# Fitting a nanobody to a GNAT acetyltransferase

A tyrosine sits on one of the target's strands, with a histidine beside it and a lysine two positions back. Around it lies a mix of hydrophobic and acidic side chains. This surface belongs to a GNAT family N-acetyltransferase from Bacteroidota, and the binder is a nanobody.

Target sequence: MAEVKFQHDGEEPAAFNLFDEDKKIGEMIVEILGGDLKVYHTEVDEDQEGKGYAKLLLDAMSNYARSNQLKVIPLCTYVATQFKRHPDEYQDIWNKEVKPEF

Starting nanobody: QVKLQESGGGLVQPGESLTLSCAVSVRISEAFIMGWYRQAPGKQREMVASILRTGLSDYLDSVKGRFTVSRDNTKNTVKLQMNSLKPEDTAIYYCNALMEDDKRMRYYWGQGTQVTVSS

Here is the predicted structure of the unmutated complex.
């Protein structure tokens, strides 16, 4: 079944990568600077859309932020939309000081 | 093939200024992020400054207020203005870009330019 893994090797972007068995089918590209986790990009492969997979990336990122006492700056449309639609669920990790322009 | 080329490094005294420049072989508007990283001997590479496609910038706390990242889409360059330099800023400075390649986001790196602030 689908699984999310956090990967950070220093040469490629830090990412939450979504796998179906051994096949990578999506990614959420992030950067951690100081106490902030910036989310730059969320994508699920086109043939895998509509299966709730972006939510798995969101949940993994949110759990990681909470476990590591990080505040999330949503700089991609998907995460920004989810934070705005569910503020009571994400207010504990949402850094609102940086406002995305999209 | 994406190429990034830094220039402007050198040896300076504490309190002086340098401007680093990064020339990019593709349009910088295609990069989600342009950034500057640095690596001192024996340490891991760390982000110093970033600037999004929208122009929004961010900085490492220790350089905030002293360094300014900017982009010039006309000249297809990214610059790092470094003021009030300290010996702790001594490092190789790398320009990088976050760009899409084959439906995946990847970093592209320059070769680096040495900045040395005498102690």
């Amino acid at each position: 079944m689908a699984e999310v893994k956090f990967q950070h090797d220093g040469e490629e972007p830090a990412a939450f990568n979504l796998f179906d068995e051994d096949k990578k089918i999506g990614e959420m590209i992030v950067e951690i600077l100081g106490g902030d986790l910036k989310v730059y990009h969320t994508e699920v492969d086109e043939d895998q859309e509509g299966k709730g997979y972006a939510k798995l990336l969101l949940d993994a990122m949110s759990n990681y932020a909470r476990s590591n006492q990080l505040k999330v700056i949503p700089l991609c449309t998907y995460v920004a939309t989810q934070f705005k639609r569910h503020p009571d669920e994400y207010q504990d990790i949402w850094n609102k000081e940086v406002k995305p322009e999209f | 093939q994406v190429k990034l080329q830094e220039s402007g490094g050198g040896l300076v005294q504490p309190g002086e200024s340098l401007t680093l420049s990064c020339a990019v072989s593709v349009r910088i508007s295609e990069a989600f992020i342009m950034g500057w990283y640095r690596q001192a001997p024996g340490k891991q590479r760390e982000m110093v400054a970033s600037i999004l496609r929208t122009g929004l910038s961010d900085y490492l706390d220790s350089v905030k207020g002293r360094f300014t990242v900017s982009r010039d889409n006309t000249k297809n360059t990214v610059k790092l203005q470094m003021n009030s330099l300290k010996p702790e800023d001594t490092a190789i400075y790398y320009c990088n870009a976050l760009m899409e390649d084959d439906k995946r986001m990847r970093y592209y790196w320059g070769q680096g330019t040495q900045v040395t602030v005498s102690s």

Every structure and binding outcome here is a computer prediction, not a measurement. Numbering runs sequentially along each chain, without an antibody scheme. Substitutions are always in the nanobody, and each candidate is made from and compared with the current lead, initially the starting design.

## L56I/Y107N

Q: What do isoleucine in CDR2 and asparagine in CDR3 do?

A: The pair is expected to hurt badly. L56 only grazes target V98, while Y107 rests against target E12 and P13. The candidate has no reliable placement. Losing the ring may matter, though neither substitution is tested alone.

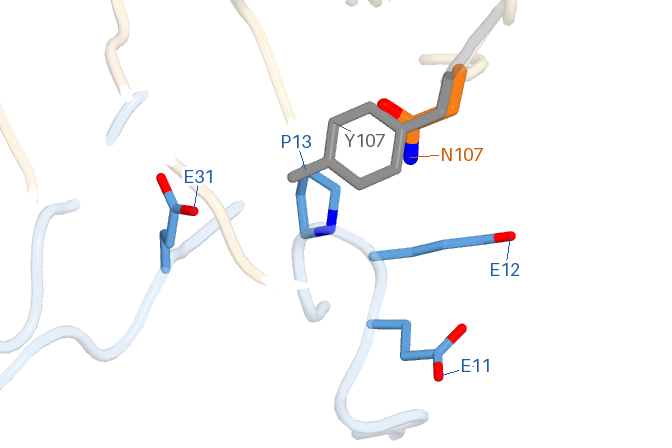
Y107N near target E11, E12, P13 and E31, with the old side chain gray, the new one orange and the target blue. The close-ups each come from a single predicted structure, whose polar contacts are dashed; the text goes by what most predictions agree on, which may be fewer bonds.

## I33W/R106N

Q: How does a bulkier CDR1 fare alongside a neutral position 106?

A: It is predicted to bind far more weakly. In the lead, I33 meets target Y40 and R106 forms a salt bridge with target E12. No convincing complex emerges, perhaps through crowding, the lost charge or both.

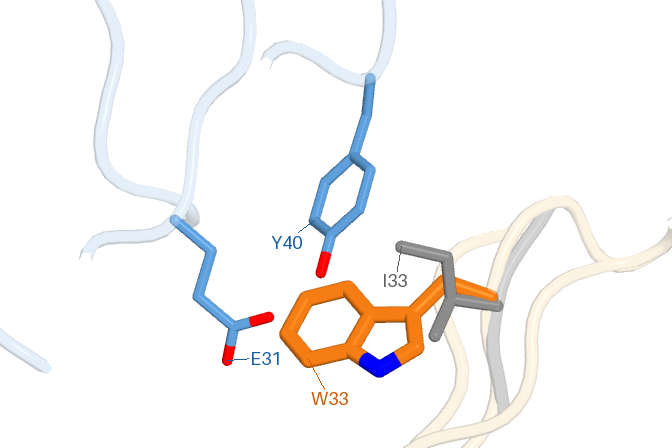
I33W overlaid on the earlier pose, near target E31 and Y40.

## S50F/K103A

Q: What about changing two residues with little target contact?

A: This is expected to hurt greatly. S50 in CDR2 brushes target K38, and K103 in CDR3 skims target E27 and E43. The candidate's position becomes uncertain, so light contact need not mean freedom to change.

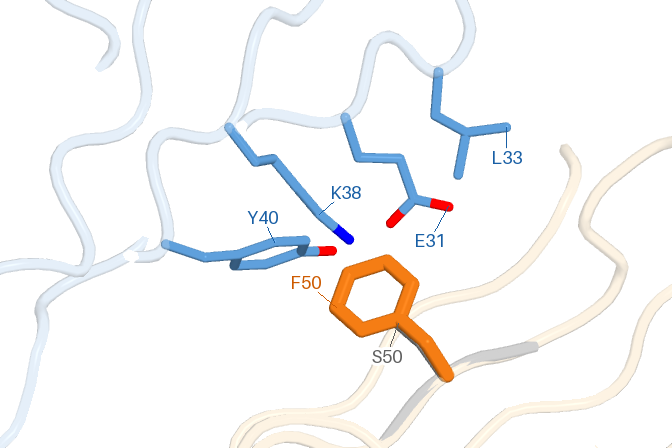
S50F overlaid on the earlier pose, near target E31, L33, K38 and Y40.

## M105F

Q: Can phenylalanine replace this CDR3 methionine?

A: Predicted binding is much weaker. M105 lies against target I29 and H41, and its backbone hydrogen-bonds to target E27. With F105 there is no dependable pose, which suggests the rigid ring fits this lead poorly.

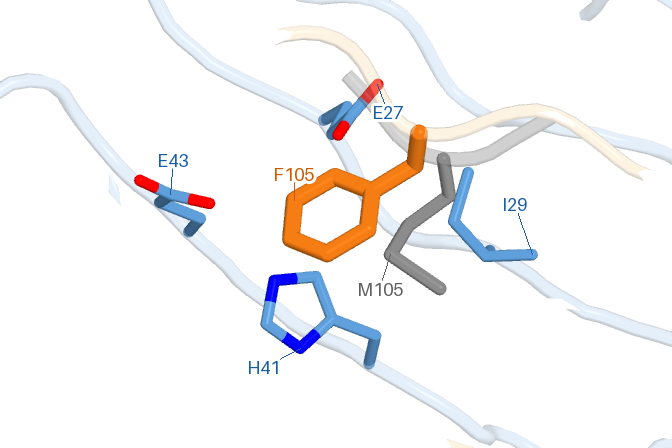
M105F near target E27, I29, H41 and E43.

## L56Y/E100K

Q: What follows from a CDR2 tyrosine and a CDR3 charge reversal?

A: The candidate is predicted to bind more tightly and becomes the current lead. Where L56 grazed target V98, Y56 settles against both V98 and L75. K100 turns an unfavorable approach to target E43 into a salt bridge, and the nanobody's K103 gains one with target D45. Either substitution could account for the gain.

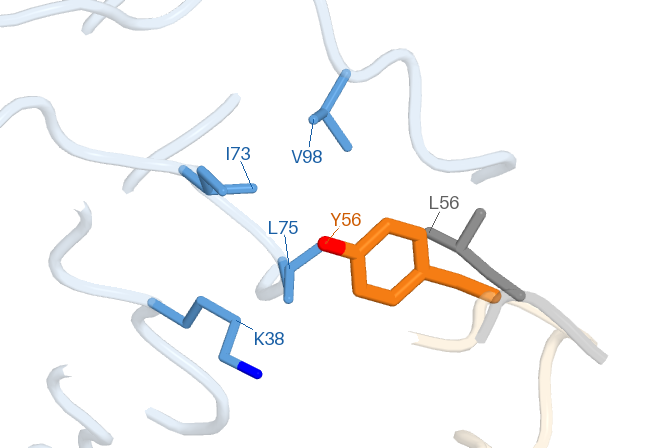
L56Y near target K38, I73, L75 and V98.

## L98P/Y107F

Q: How does CDR3 take a proline and the loss of a hydroxyl?

A: The pair is expected to hurt severely. L98 touches target P13 and I29, but P98 keeps no stable contact. F107 meets those same residues, leaving target E12. The pose shifts, and the K103 salt bridge and M105 backbone bond disappear, possibly because proline reshapes the loop.

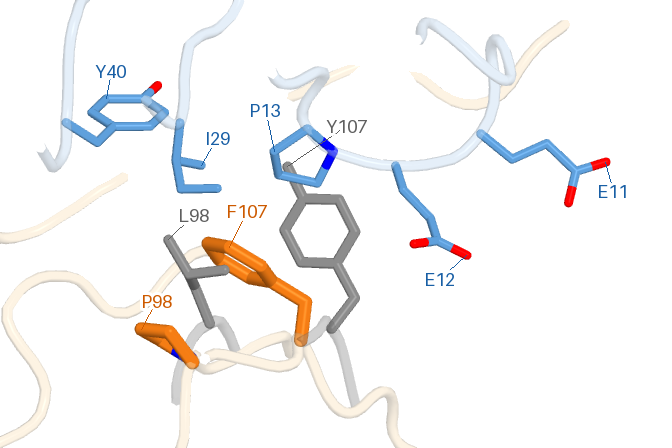
L98P/Y107F near target E11, E12, P13, I29 and Y40.

## M105I

Q: Can a branched side chain serve at 105?

A: It is predicted to bind much more weakly. I105 still reaches target I29 and H41, but touches target E27 without the backbone hydrogen bond. Neighboring R104 loses its contacts with target K24. Branching close to the backbone may disturb this stretch of CDR3.

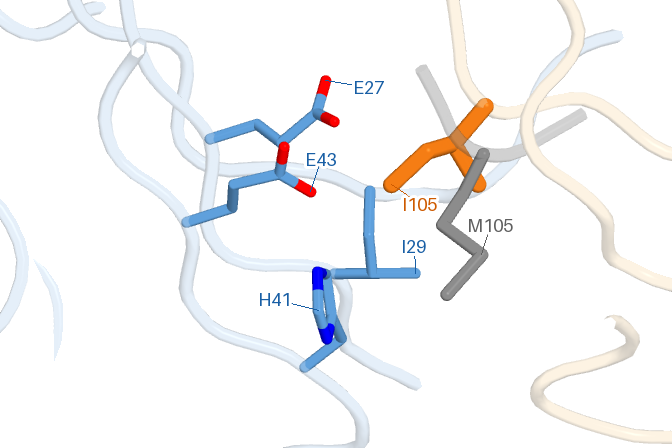
M105I near target E27, I29, H41 and E43.

## S50F/K100V

Q: What if phenylalanine at 50 comes with valine at 100?

A: A large loss of binding is predicted. Valine cannot make K100's salt bridge to target E43, and a ring replaces the small serine near target K38. As with the earlier S50F candidate, no reliable pose is found, hinting at limited room.

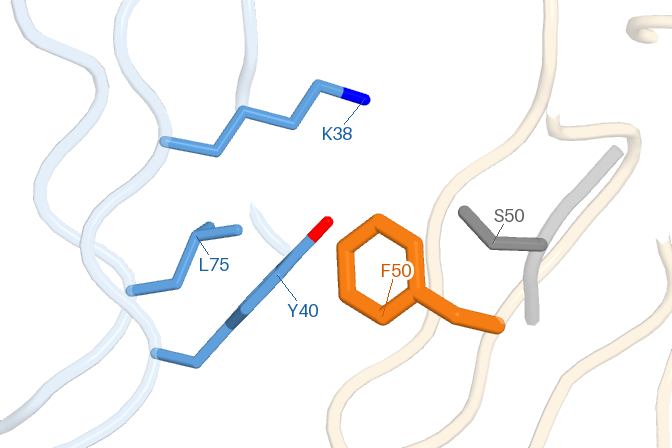
S50F near target K38, Y40 and L75.

## L52I/Y107I

Q: Can isoleucine serve in both CDR2 and CDR3?

A: This is expected to hurt considerably. The lead sets L52 against target L75 and Y107 against target E12 and P13. The candidate cannot be placed with confidence, so hydrophobicity alone seems insufficient at one or both positions.

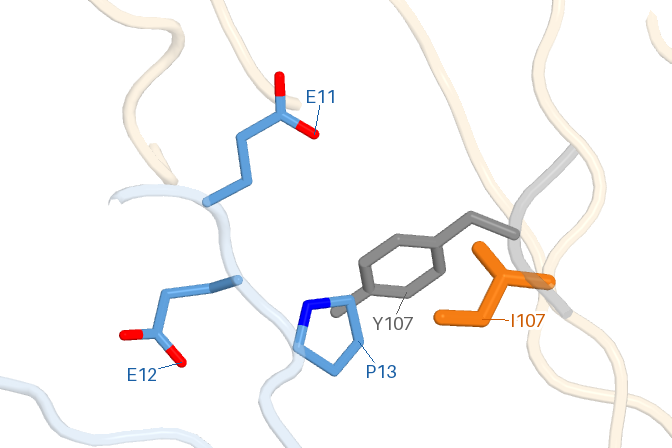
Y107I near target E11, E12 and P13.

## L98P/R106H

Q: What happens when proline at 98 is paired with histidine at 106?

A: Binding is predicted to be far weaker. Neither new residue holds a steady contact, giving up L98's packing with target P13 and I29 and R106's salt bridge to target E12. The K103 bridge and M105 backbone bond vanish again, implicating the shared proline.

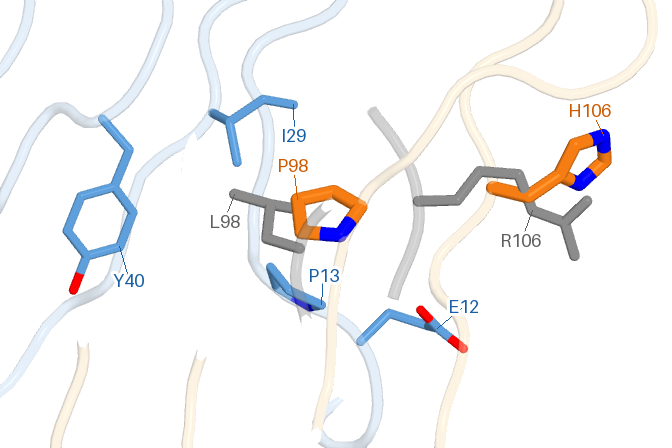
L98P/R106H near target E12, P13, I29 and Y40.

## I33A

Q: What does trimming this CDR1 side chain do?

A: It is expected to help, and becomes the current lead. A33 still touches target Y40. The nanobody's F32 moves from target H41 to Y40, and L52 adds target K38 and V98. Alanine may let the loops seat better, even though Y56 leaves target L75 and K100 loses its salt bridge.

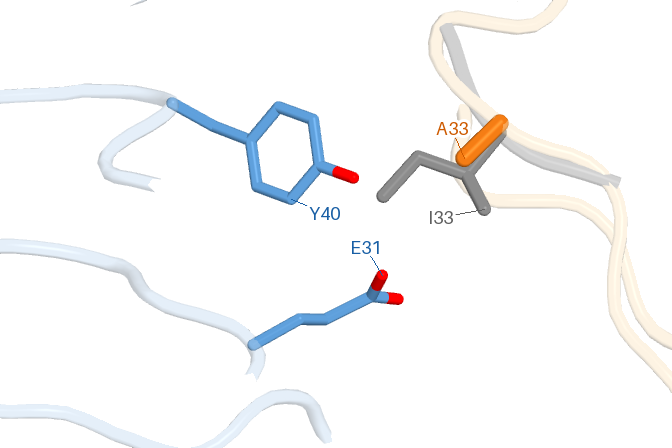
I33A near target E31 and Y40, with the old binder overlaid on the new pose.

## L52N/Y59W

Q: How does CDR2 fare with asparagine and tryptophan?

A: The candidate is predicted to bind more weakly. L52 nestles among target K38, Y40, L75 and V98, whereas polar N52 makes only glancing contacts. Y56 also loses target D36, N95 and E97. Position 59 stays peripheral, making the lost leucine the likelier cause.

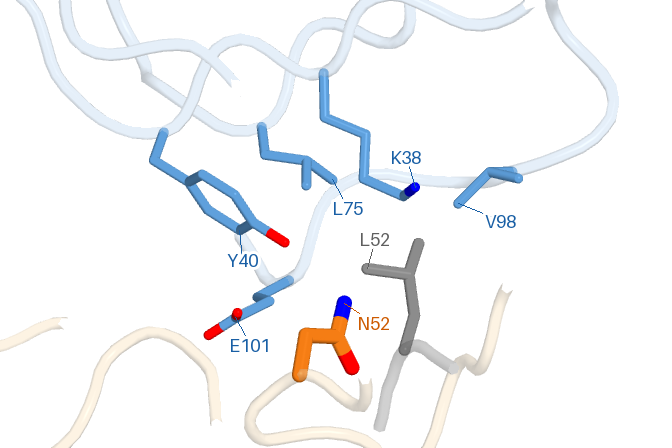
L52N near target K38, Y40, L75, V98 and E101.

## D58V/R106K

Q: What about valine at 58 with lysine at 106?

A: These are expected to hurt sharply. D58 in CDR2 touches target L33, sits near like-charged target D36 and forms a salt bridge with target K38. V58 only leans on K38, while position 106 is marginal before and after. The pose shifts, undoing the F32 and L52 contacts gained with I33A.

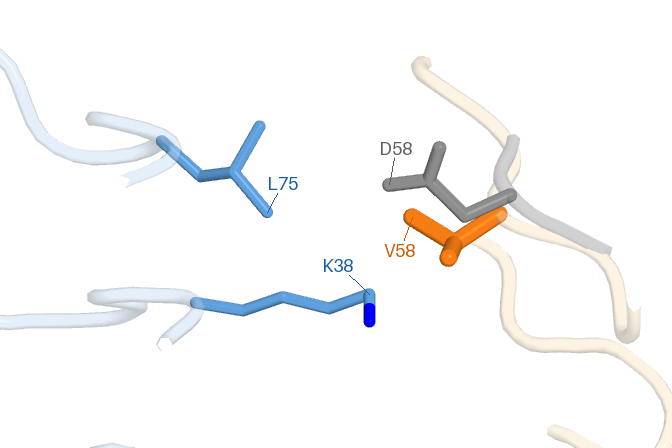
D58V near target K38 and L75, with the old binder overlaid on the new pose.

## D58T/Y59I

Q: And threonine at 58, with isoleucine next door?

A: Tighter binding is predicted, making this the current lead. T58 hydrogen-bonds to target D36 and K38 and fits against target L33 and G34. A neutral hydroxyl can serve both charged neighbors without repelling either. I59 remains peripheral, and the nanobody's L60 now reaches target L33. Threonine is the likelier contributor, though it is not isolated.

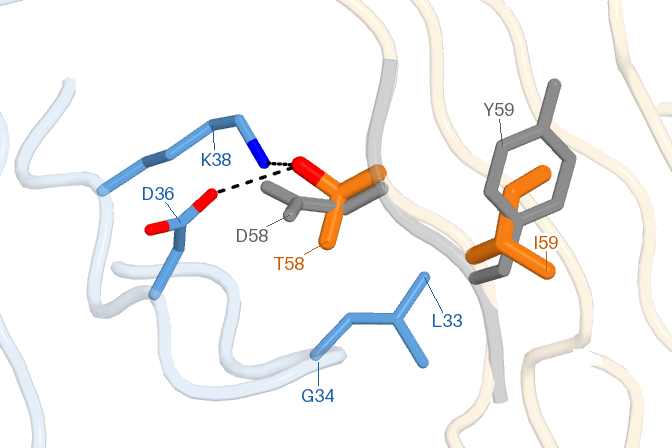
D58T/Y59I near target L33, G34, D36 and K38.

## A33Y/Y107H

Q: What do tyrosine at 33 and histidine at 107 bring?

A: They are expected to hurt heavily. In the lead, A33 meets target Y40, and Y107 lies along target E12 and P13 while hydrogen-bonding to target E31. No trustworthy pose remains. Bulk at 33 and shorter reach at 107 are both plausible causes.

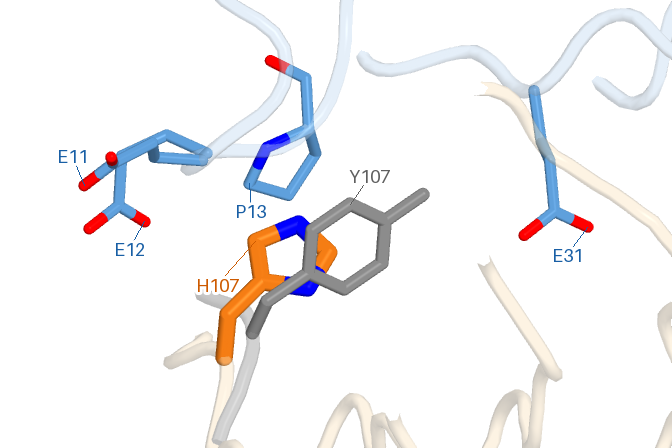
Y107H overlaid on the earlier pose, near target E11, E12, P13 and E31.

## F32I/R53K

Q: How do isoleucine in CDR1 and lysine in CDR2 compare with the lead?

A: The pair is predicted to bind more weakly. I32 touches target H41 instead of Y40, and K53 fails to keep R53's salt bridge with target E101 despite sharing its charge. As the pose shifts, A33 leaves target Y40 and L52 leaves target K38 and V98.

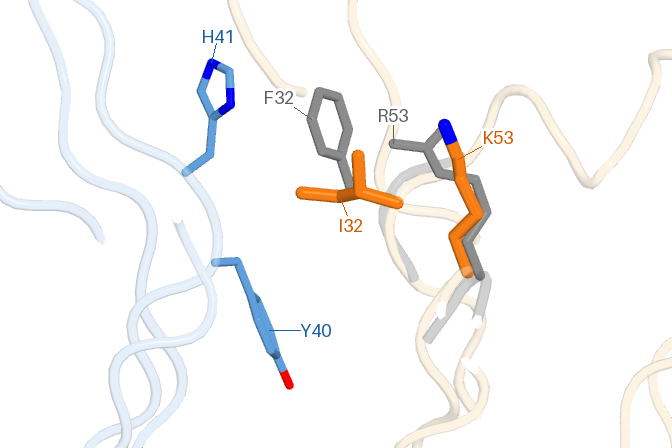
F32I/R53K near target Y40 and H41, with the old binder overlaid on the new pose.

## S50T

Q: What does an extra methyl group do at 50?

A: It is expected to hurt. S50 hydrogen-bonds to target E31 in the current lead, but T50 merely brushes target E31, L33 and K38. The methyl may keep the hydroxyl from lining up.

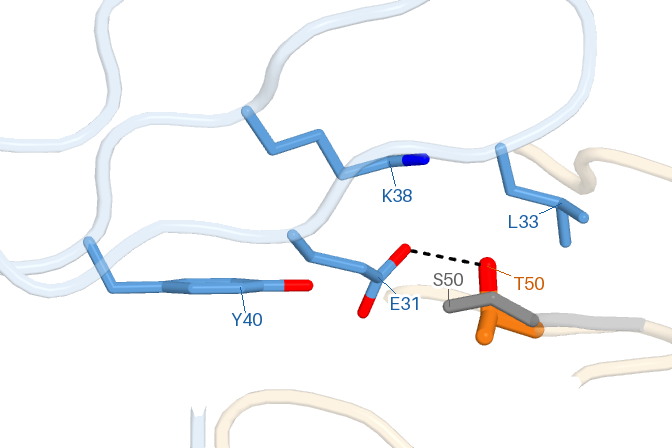
S50T near target E31, L33, K38 and Y40.

## Y56R/T58V

Q: What if CDR2 carries arginine at 56 and valine at 58?

A: Predicted binding falls steeply. Y56 hydrogen-bonds to target D36 and N95 and lies among target K38, I73, E97 and V98. T58 bonds to target D36 and K38. With both hydroxyls and the ring gone, the candidate has no dependable placement.

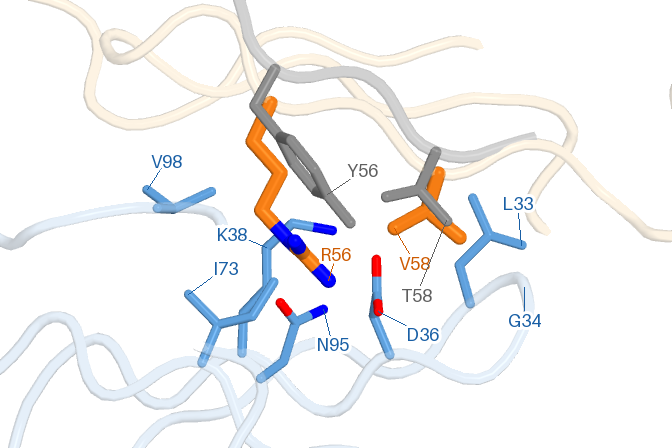
Y56R/T58V overlaid on the earlier pose, near target L33, G34, D36, K38, I73, N95 and V98.

## I59T/M105Y

Q: What comes of threonine at 59 and tyrosine at 105?

A: Predicted binding is about the same, and the lead stays. T59 remains peripheral. Y105 keeps target I29 and H41, loses Y40 and adds a hydrogen bond to H41. Y107 trades its bond to target E31 for a backbone bond with target E12. The hydroxyl or the changed lead might explain why this ring is tolerated when phenylalanine was not.

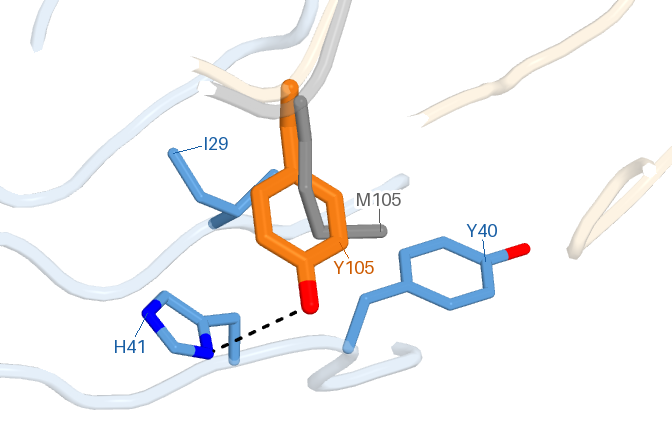
M105Y near target I29, Y40 and H41.

## The resulting design

The best design carries I33A/L56Y/D58T/Y59I/E100K. It has a confidently modelled interface and is predicted to bind far more tightly than the start.

Final nanobody: QVKLQESGGGLVQPGESLTLSCAVSVRISEAFAMGWYRQAPGKQREMVASILRTGYSTILDSVKGRFTVSRDNTKNTVKLQMNSLKPEDTAIYYCNALMKDDKRMRYYWGQGTQVTVSS

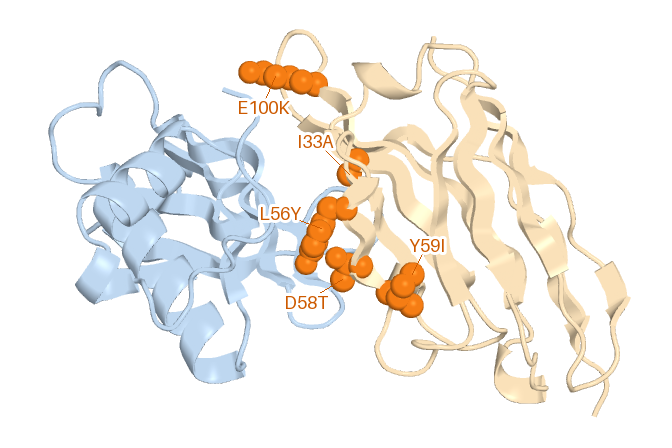
The final complex, with the target pale blue, the nanobody pale orange and the changed side chains as orange spheres.

## What this target wants

The predictions favor a hydrophobic cluster around target Y40, supplied by the nanobody's F32, a small A33, L52, L98 and M105. Tyrosine is also tolerated at 105, at least alongside T59.

In CDR2, they favor neutral hydroxyls: S50 for target E31, Y56 for target D36 and N95, and T58 for target D36 and K38. R53 pairs with target E101, while position 59 appears permissive. Y107 and framework W109 hold the target's loop from E11 to P13, and framework M47 and L60 cover target L33.

The predictions disfavor threonine at 50 and, in the early leads, phenylalanine or isoleucine at 105. Evidence from paired substitutions also cautions against large rings at 33 or 50, asparagine at 52, valine at 58, proline at 98 and replacing Y107.